Student: The target is a DUF721 domain-containing protein from a Bacteroidota bacterium: MKKGNQKTLGDAIEEYLKAFRLDGKLAETRAISSWEKLMGPAISKHTKSIYIKNKTLYISFDSAVLRKELSFAKDKIKSMLNKEAGIEVITEVFLS

The starting binder is a nanobody: DVQLQESGGGSVQAGGSLTLSCTASGLVSRITILGWYRQAPGKERELIATILSDGETYYKDSVQGRFIITRDNTGDNTKSTVTLQMNRLKPEDTAVYYCNTLILSTLVETWGQGTRVTVSS

Structure prediction before any mutation:
């Protein structure tokens, strides 16, 4: 069991790699930036806003029909965006 | 499970009009978005108009006021026809035009084979 003031070179490298690879804000940005590529321009043109807060994806649309229909695809949206992020940045999807 | 067939392409002189049709068959009641895209020679395919199942539309700025998209879901739910009325055509409208459908509940996208429009100056 290591003491609190001792770090090996391996521990320091692991901490850097974790911080770099698991930077949640960079991963969230990757996910959001992929929205048009993944969903296509038709959905993108009808999307008013999209952002992540506290692992919830918030998307608003200019059409109630889009909101209703995409509610059936929430799990697929979550999966596609998390894949683009490279880590799990979304656990819930909220459509408005 | 949607099949698309475009028609109505051809050649026209600048200032003229053409009407494109796209007939969707199969699971047409599940289609949320029907759209028209075009691809000019040497350029990427671009979205030019959409119509949602409730009639809401979008037009790219370069075609707004000249193109009209309409959707006809006549009685029978086995077919849906989308029409693109193109007015005051310009040489820069020369492209292959593609019909596209999207079922949002499963995120399934279907493309037509394209119909060519040539506008001569």
């Amino acid at each position: 069991m290591k003491k609190g003031n001792q770090k090996t070179l391996g521990d320091a490298i692991e901490e850097y790699l974790k911080a770099f690879r698991l930077d949640g804000k960079l991963a969230e940005t990757r996910a959001i930036s992929s929205w048009e590529k993944l969903m296509g321009p038709a959905i993108s043109k009808h999307t008013k806003s999209i952002y992540i807060k506290n692992k919830t994806l918030y998307i608003s649309f200019d059409s109630a029909v889009l909101r209703k229909e995409l509610s059936f695809a929430k799990d697929k949206i979550k999966s596609m965006l998390n894949k683009e992020a490279g880590i799990e940045v979304i656990t819930e999807v909220f459509l408005s | 499970d949607v099949q698309l067939q475009e028609s109505g392409g051809g050649s026209v002189q600048a200032g003229g009009s053409l009407t494109l049709s796209c007939t969707a068959s199969g699971l047409v009641s599940r289609i949320t978005i029907l759209g028209w895209y075009r691809q000019a020679p040497g350029k990427e395919r671009e979205l030019i108009a959409t119509i949602l199942s409730d009639g809401e539309t979008y037009y790219k700025d370069s075609v707004q006021g000249r193109f009209i998209i309409t959707r006809d879901n006549t009685g029978d739910n086995t077919k849906s026809t989308v029409t693109l009325q193109m007015n005051r055509l310009k040489p820069e409208d020369t492209a292959v035009y593609y019909c596209n459908t999207l079922i949002l509940s499963t995120l399934v996208e279907t493309w037509g084979q394209g119909t060519r429009v040539t506008v001569s100056s």

Where do they meet?

Tutor: On a mostly helical target surface, with hydrophobic M39, I43, V65, L66 and L70 alongside polar K45, H46, D62, E69 and K76. All three binder CDR loops and some framework residues take part. Numbering is sequential along each chain, not by an antibody scheme. Every structure and binding effect here is predicted, and nothing is measured. Each step mutates the best design so far, the template.

Student: What happens with L52→F and Y58→H in the binder's CDR2?

Tutor: The modelled interface deteriorates. L52 lies against target L66 and Y58 against target K45, but the mutant has no reliable pose, so contacts cannot explain the loss.

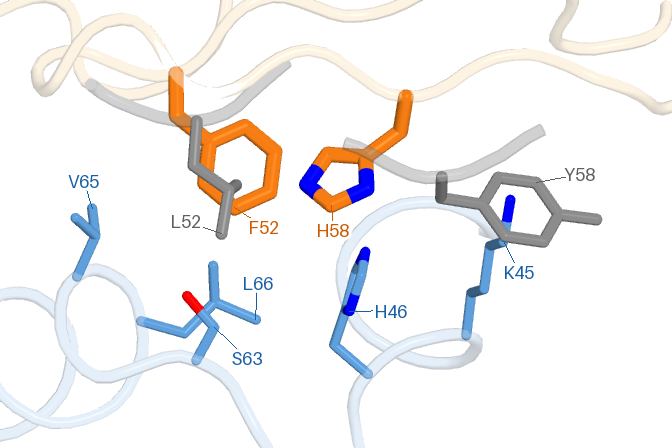
L52→F and Y58→H near target K45, H46, V65 and L66, with old side chains gray, new ones orange and target residues blue. Here and below, any dashes link polar atoms that lie close in one sampled model; the discussion ignores those that don't recur across predictions.

Student: And L102→I with E109→Q, in CDR3?

Tutor: The pair is predicted to be advantageous and becomes the template. Isoleucine keeps leucine's contact with target I43, while neither residue at 109 touches the target steadily. Branching nearer the backbone or removing a charge might help, but the contacts don't say which.

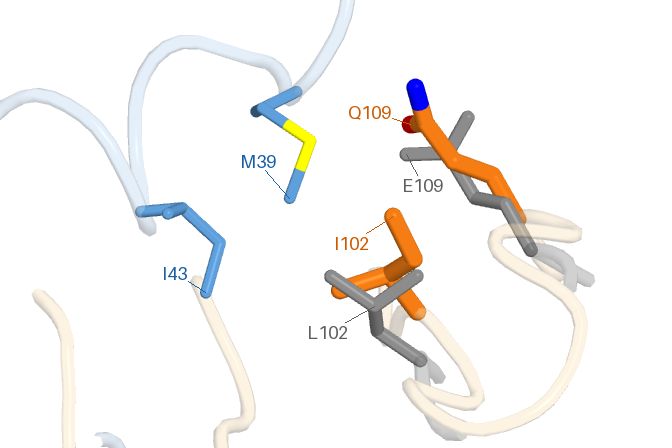
L102→I and E109→Q with target M39 and I43.

Student: What about Y58→K alone?

Tutor: The modelled interface improves, and lysine is carried forward. Tyrosine touches only target K45, whereas lysine also reaches H46 and forms a salt bridge with D62. A flexible chain with a positive tip seems to suit this acidic neighbor.

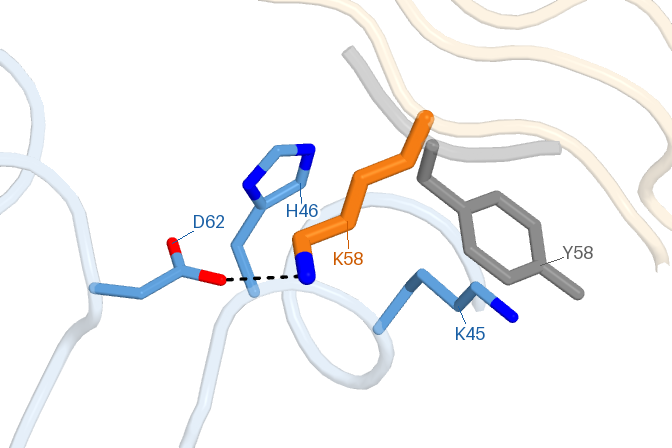
Y58→K with target K45, H46 and D62.

Student: How do T50→L and K58→R fare in CDR2?

Tutor: They underperform in silico, so the template stays. Arginine preserves the bridge to target D62. Leucine still touches target A42 but cannot make threonine's hydrogen bond to H46. That is a plausible cost, though the mutations aren't separated.

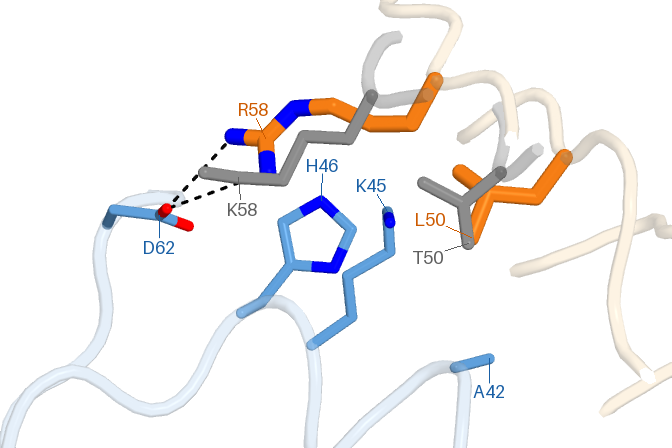
K58→R and T50→L with target A42, K45, H46 and D62.

Student: Suppose L52→F comes with L107→I in CDR3.

Tutor: That is computed to be strongly unfavorable. Isoleucine adds target L70 and A73 to leucine's M39, K76 and M80. Phenylalanine keeps target H46 and L66 but loses V65, so the rigid ring may fit poorly there.

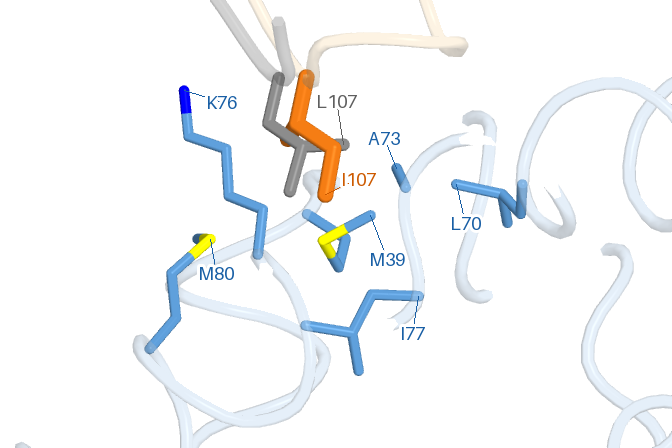
L107→I with target M39, L70, A73, K76 and M80.

Student: What of I33→N, S53→L and T106→N, one in each CDR?

Tutor: They score far below the template. N33 still meets target A42 and I43, while 53 and 106 only graze target V65 and K76, before and after. Placing a polar amide against nonpolar side chains may be the cost.

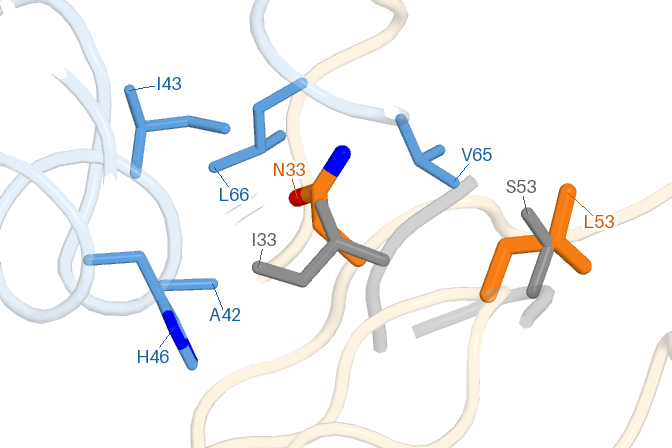
I33→N and S53→L with target A42, I43 and V65.

Student: And T32→N, D54→L and S105→W, again across the loops?

Tutor: The modelled interface deteriorates sharply, despite new contacts. L54 settles against target V65, and W105 meets target F72 and hydrogen-bonds to E69. However, N32 gives up threonine's contact with V65, and binder L52 loses it too. No single cause stands out.

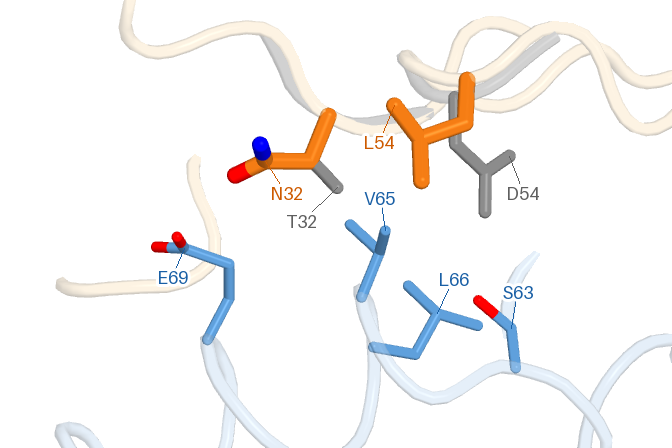
T32→N and D54→L with target S63, V65, L66 and E69.

Student: What if D54→L is paired with I33→V?

Tutor: That is predicted to be damaging. L54 again gains target V65, but valine, a carbon smaller than isoleucine, keeps target I43 and loses A42. Position 33 may need the extra reach.

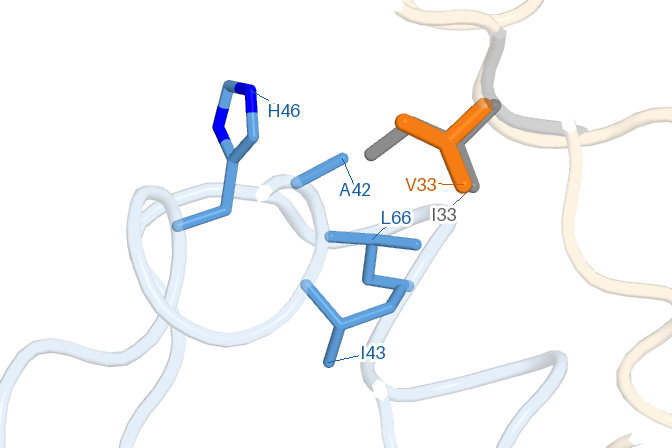
I33→V with target A42 and I43.

Student: How about K58→Y, I102→L and Q109→L?

Tutor: This set underperforms badly in silico. Tyrosine forfeits target H46 and the D62 bridge, which probably contributes. L102 touches target M39 and I43 just as isoleucine does, and L109 rests on target G40, which glutamine only brushes.

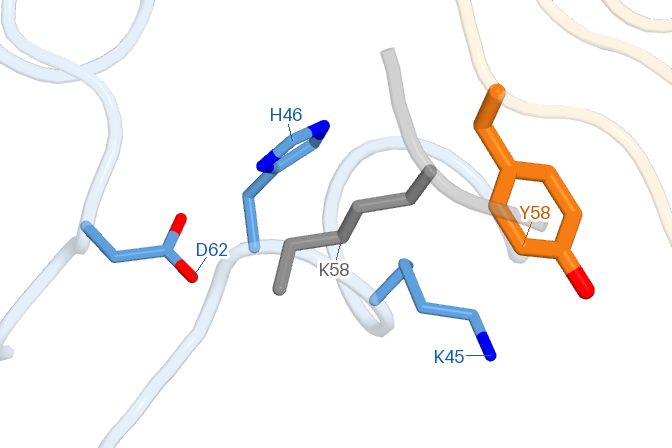
K58→Y with target K45, H46 and D62.

Student: What do T32→Y, K58→R and L107→F do?

Tutor: They score below the template. Y32 adds a hydrogen bond to target E69, R58 keeps the bridge, and F107 spreads onto target L70, A73 and I77. Meanwhile, binder T50 loses its bond to target H46 and L52 slips off V65. Bulkier residues may gain locally while disturbing the fit elsewhere.

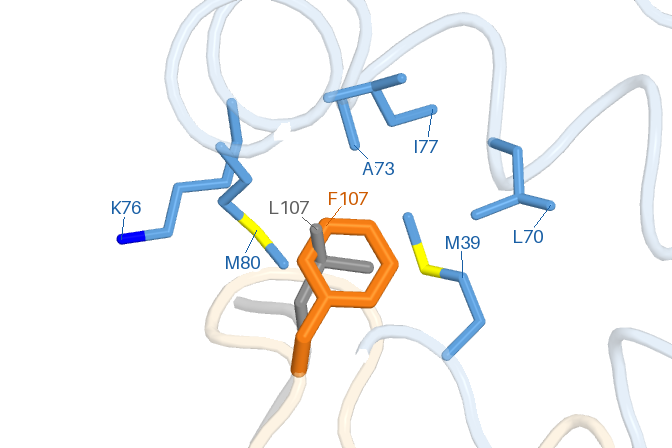
L107→F with target M39, L70, A73, K76, I77 and M80.

Student: And T32→I, I33→V and L52→F together?

Tutor: The combination is predicted to be severely damaging. I32 and F52 both lose target V65, and V33 loses A42. Binder R30 and S53 gain polar contacts with target E69, but these apparently don't make up for thinner nonpolar packing.

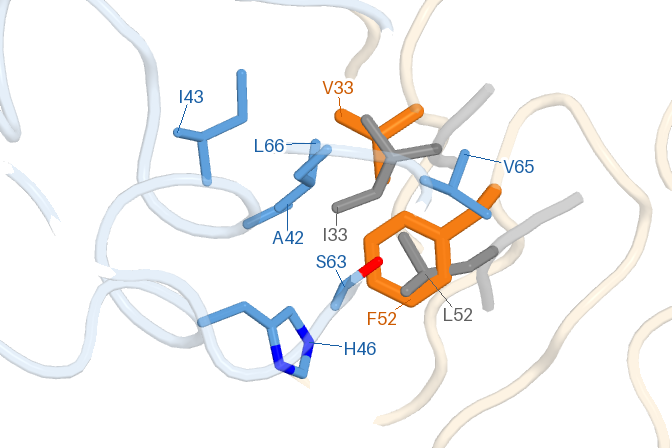
L52→F and I33→V with target A42, I43, H46, V65 and L66.

Student: What does Q109→S do by itself?

Tutor: It is predicted to be tolerated, with no real change, and the template keeps glutamine. Q109 merely skims target K37 through G40, and serine makes no lasting contact, so there seems little to lose.

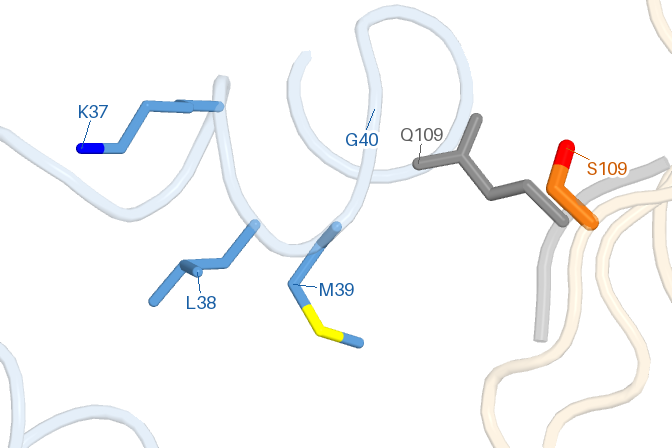
Q109→S with target K37, L38, M39 and G40.

Student: How does D54→E with I102→L compare?

Tutor: It is computed to be unfavorable. Glutamate reaches further than aspartate, hydrogen-bonding to target S63 and touching V65, while L102 retains target M39 and I43. The contacts don't account for the decline.

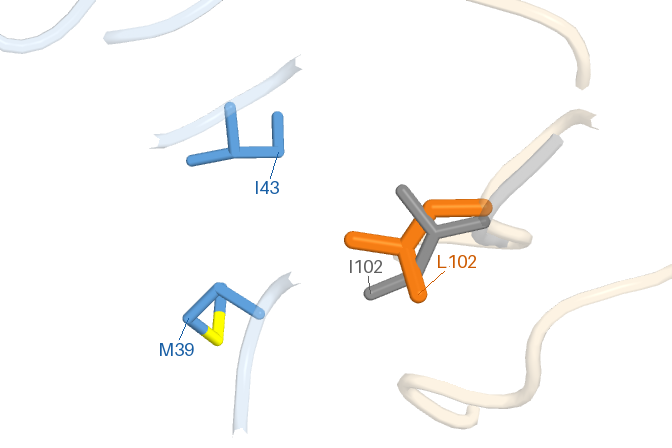
I102→L with target M39 and I43.

Student: What about S53→T, K58→Y and T106→R?

Tutor: They score about level with the template, which stays. Position 53 remains marginal, and Y58 again drops the bridge to target D62. But R106 makes a backbone hydrogen bond to target K76, and binder L104 and S105 gain target L66 and F72. Those CDR3 contacts may offset the loss.

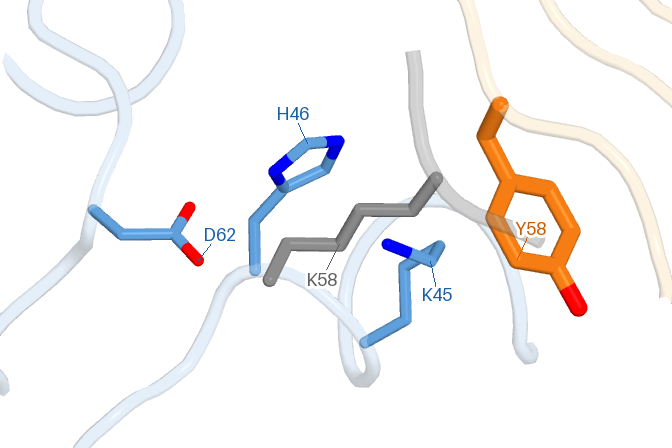
K58→Y with target K45, H46 and D62.

Student: And I33→Y with T50→Q?

Tutor: The modelled interface deteriorates greatly. Q50 retains target A42 and the hydrogen bond to H46, so that bond alone is no guarantee. Y33 loses target I43, and binder T32 and L52 leave V65. The larger side chains may crowd this patch.

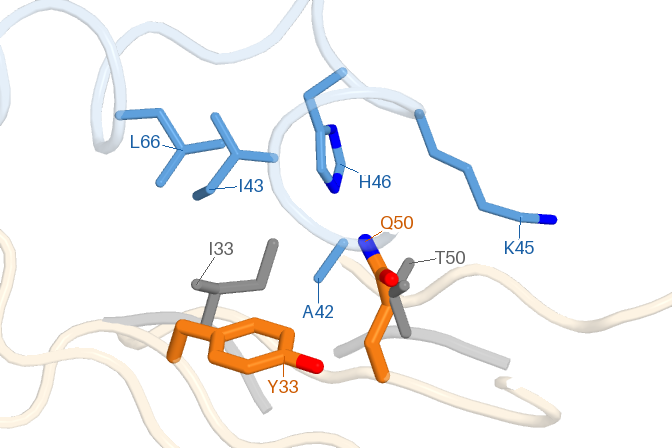
T50→Q and I33→Y with target A42, I43 and H46.

Student: What happens with just K58→N?

Tutor: It underperforms in silico. Asparagine still touches target K45 and H46, but it is shorter and neutral, and the D62 bridge disappears. With no other mutation involved, this supports a role for lysine's charge and reach.

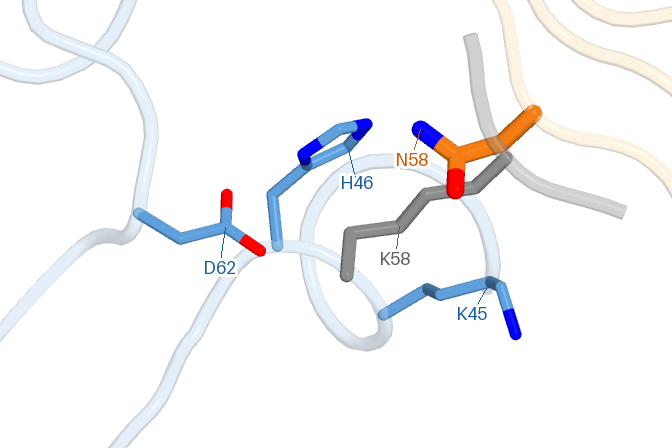
K58→N with target K45, H46 and D62.

Student: How about L34→M in CDR1, with D54→V and L107→I?

Tutor: The trio outperforms the template in silico and replaces it. Position 34 has no stable target contact either way. V54 sits against target V65, which aspartate hardly touches, and I107 trades target M80 for L70 and A73. Neighboring binder residues 104 to 106 also gain contacts. Better nonpolar fit is a reasonable inference, but no one mutation can take the credit.

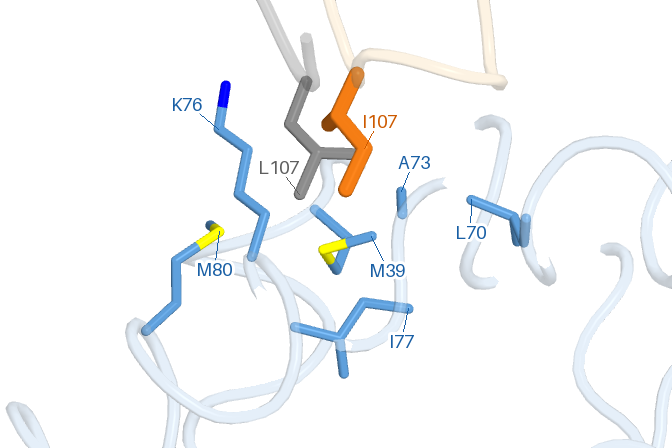
L107→I with target M39, L70, A73, K76 and M80.

Student: Which design is best overall?

Tutor: That one, which is computed to be far more favorable than the start and has a confidently predicted interface. It carries L34→M, D54→V, Y58→K, L102→I, L107→I and E109→Q: DVQLQESGGGSVQAGGSLTLSCTASGLVSRITIMGWYRQAPGKERELIATILSVGETKYKDSVQGRFIITRDNTGDNTKSTVTLQMNRLKPEDTAVYYCNTIILSTIVQTWGQGTRVTVSS

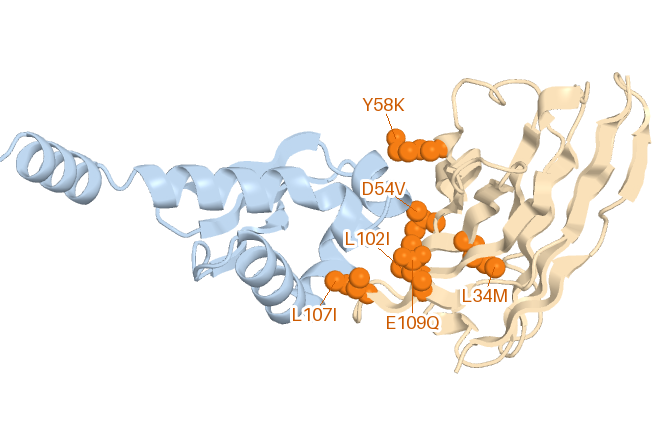
The whole final complex, with the target pale blue, the binder pale orange and side chains that differ from the start as orange spheres.

Student: So what does this target want from a binder?

Tutor: The predictions favor moderately sized aliphatic side chains over its hydrophobic surface: binder I33 on target A42, L52 and V54 around V65, L104 among I43, L66, E69 and L70, and I107 among M39, L70, A73 and K76. Framework Y37 and L47 cover target P41 and are never varied, nor is L104. The clearest preference is lysine at binder 58, paired with target D62, while 109 accepts glutamine or serine.

The predictions disfavor asparagine at 58. They also lean against phenylalanine at 52, leucine at 102, and replacing T32, I33 or T50, although those mutations always come with others. Extra contacts from a bulky residue are not enough, since the predicted gains here come from designs that fit the surface without adding aromatic rings.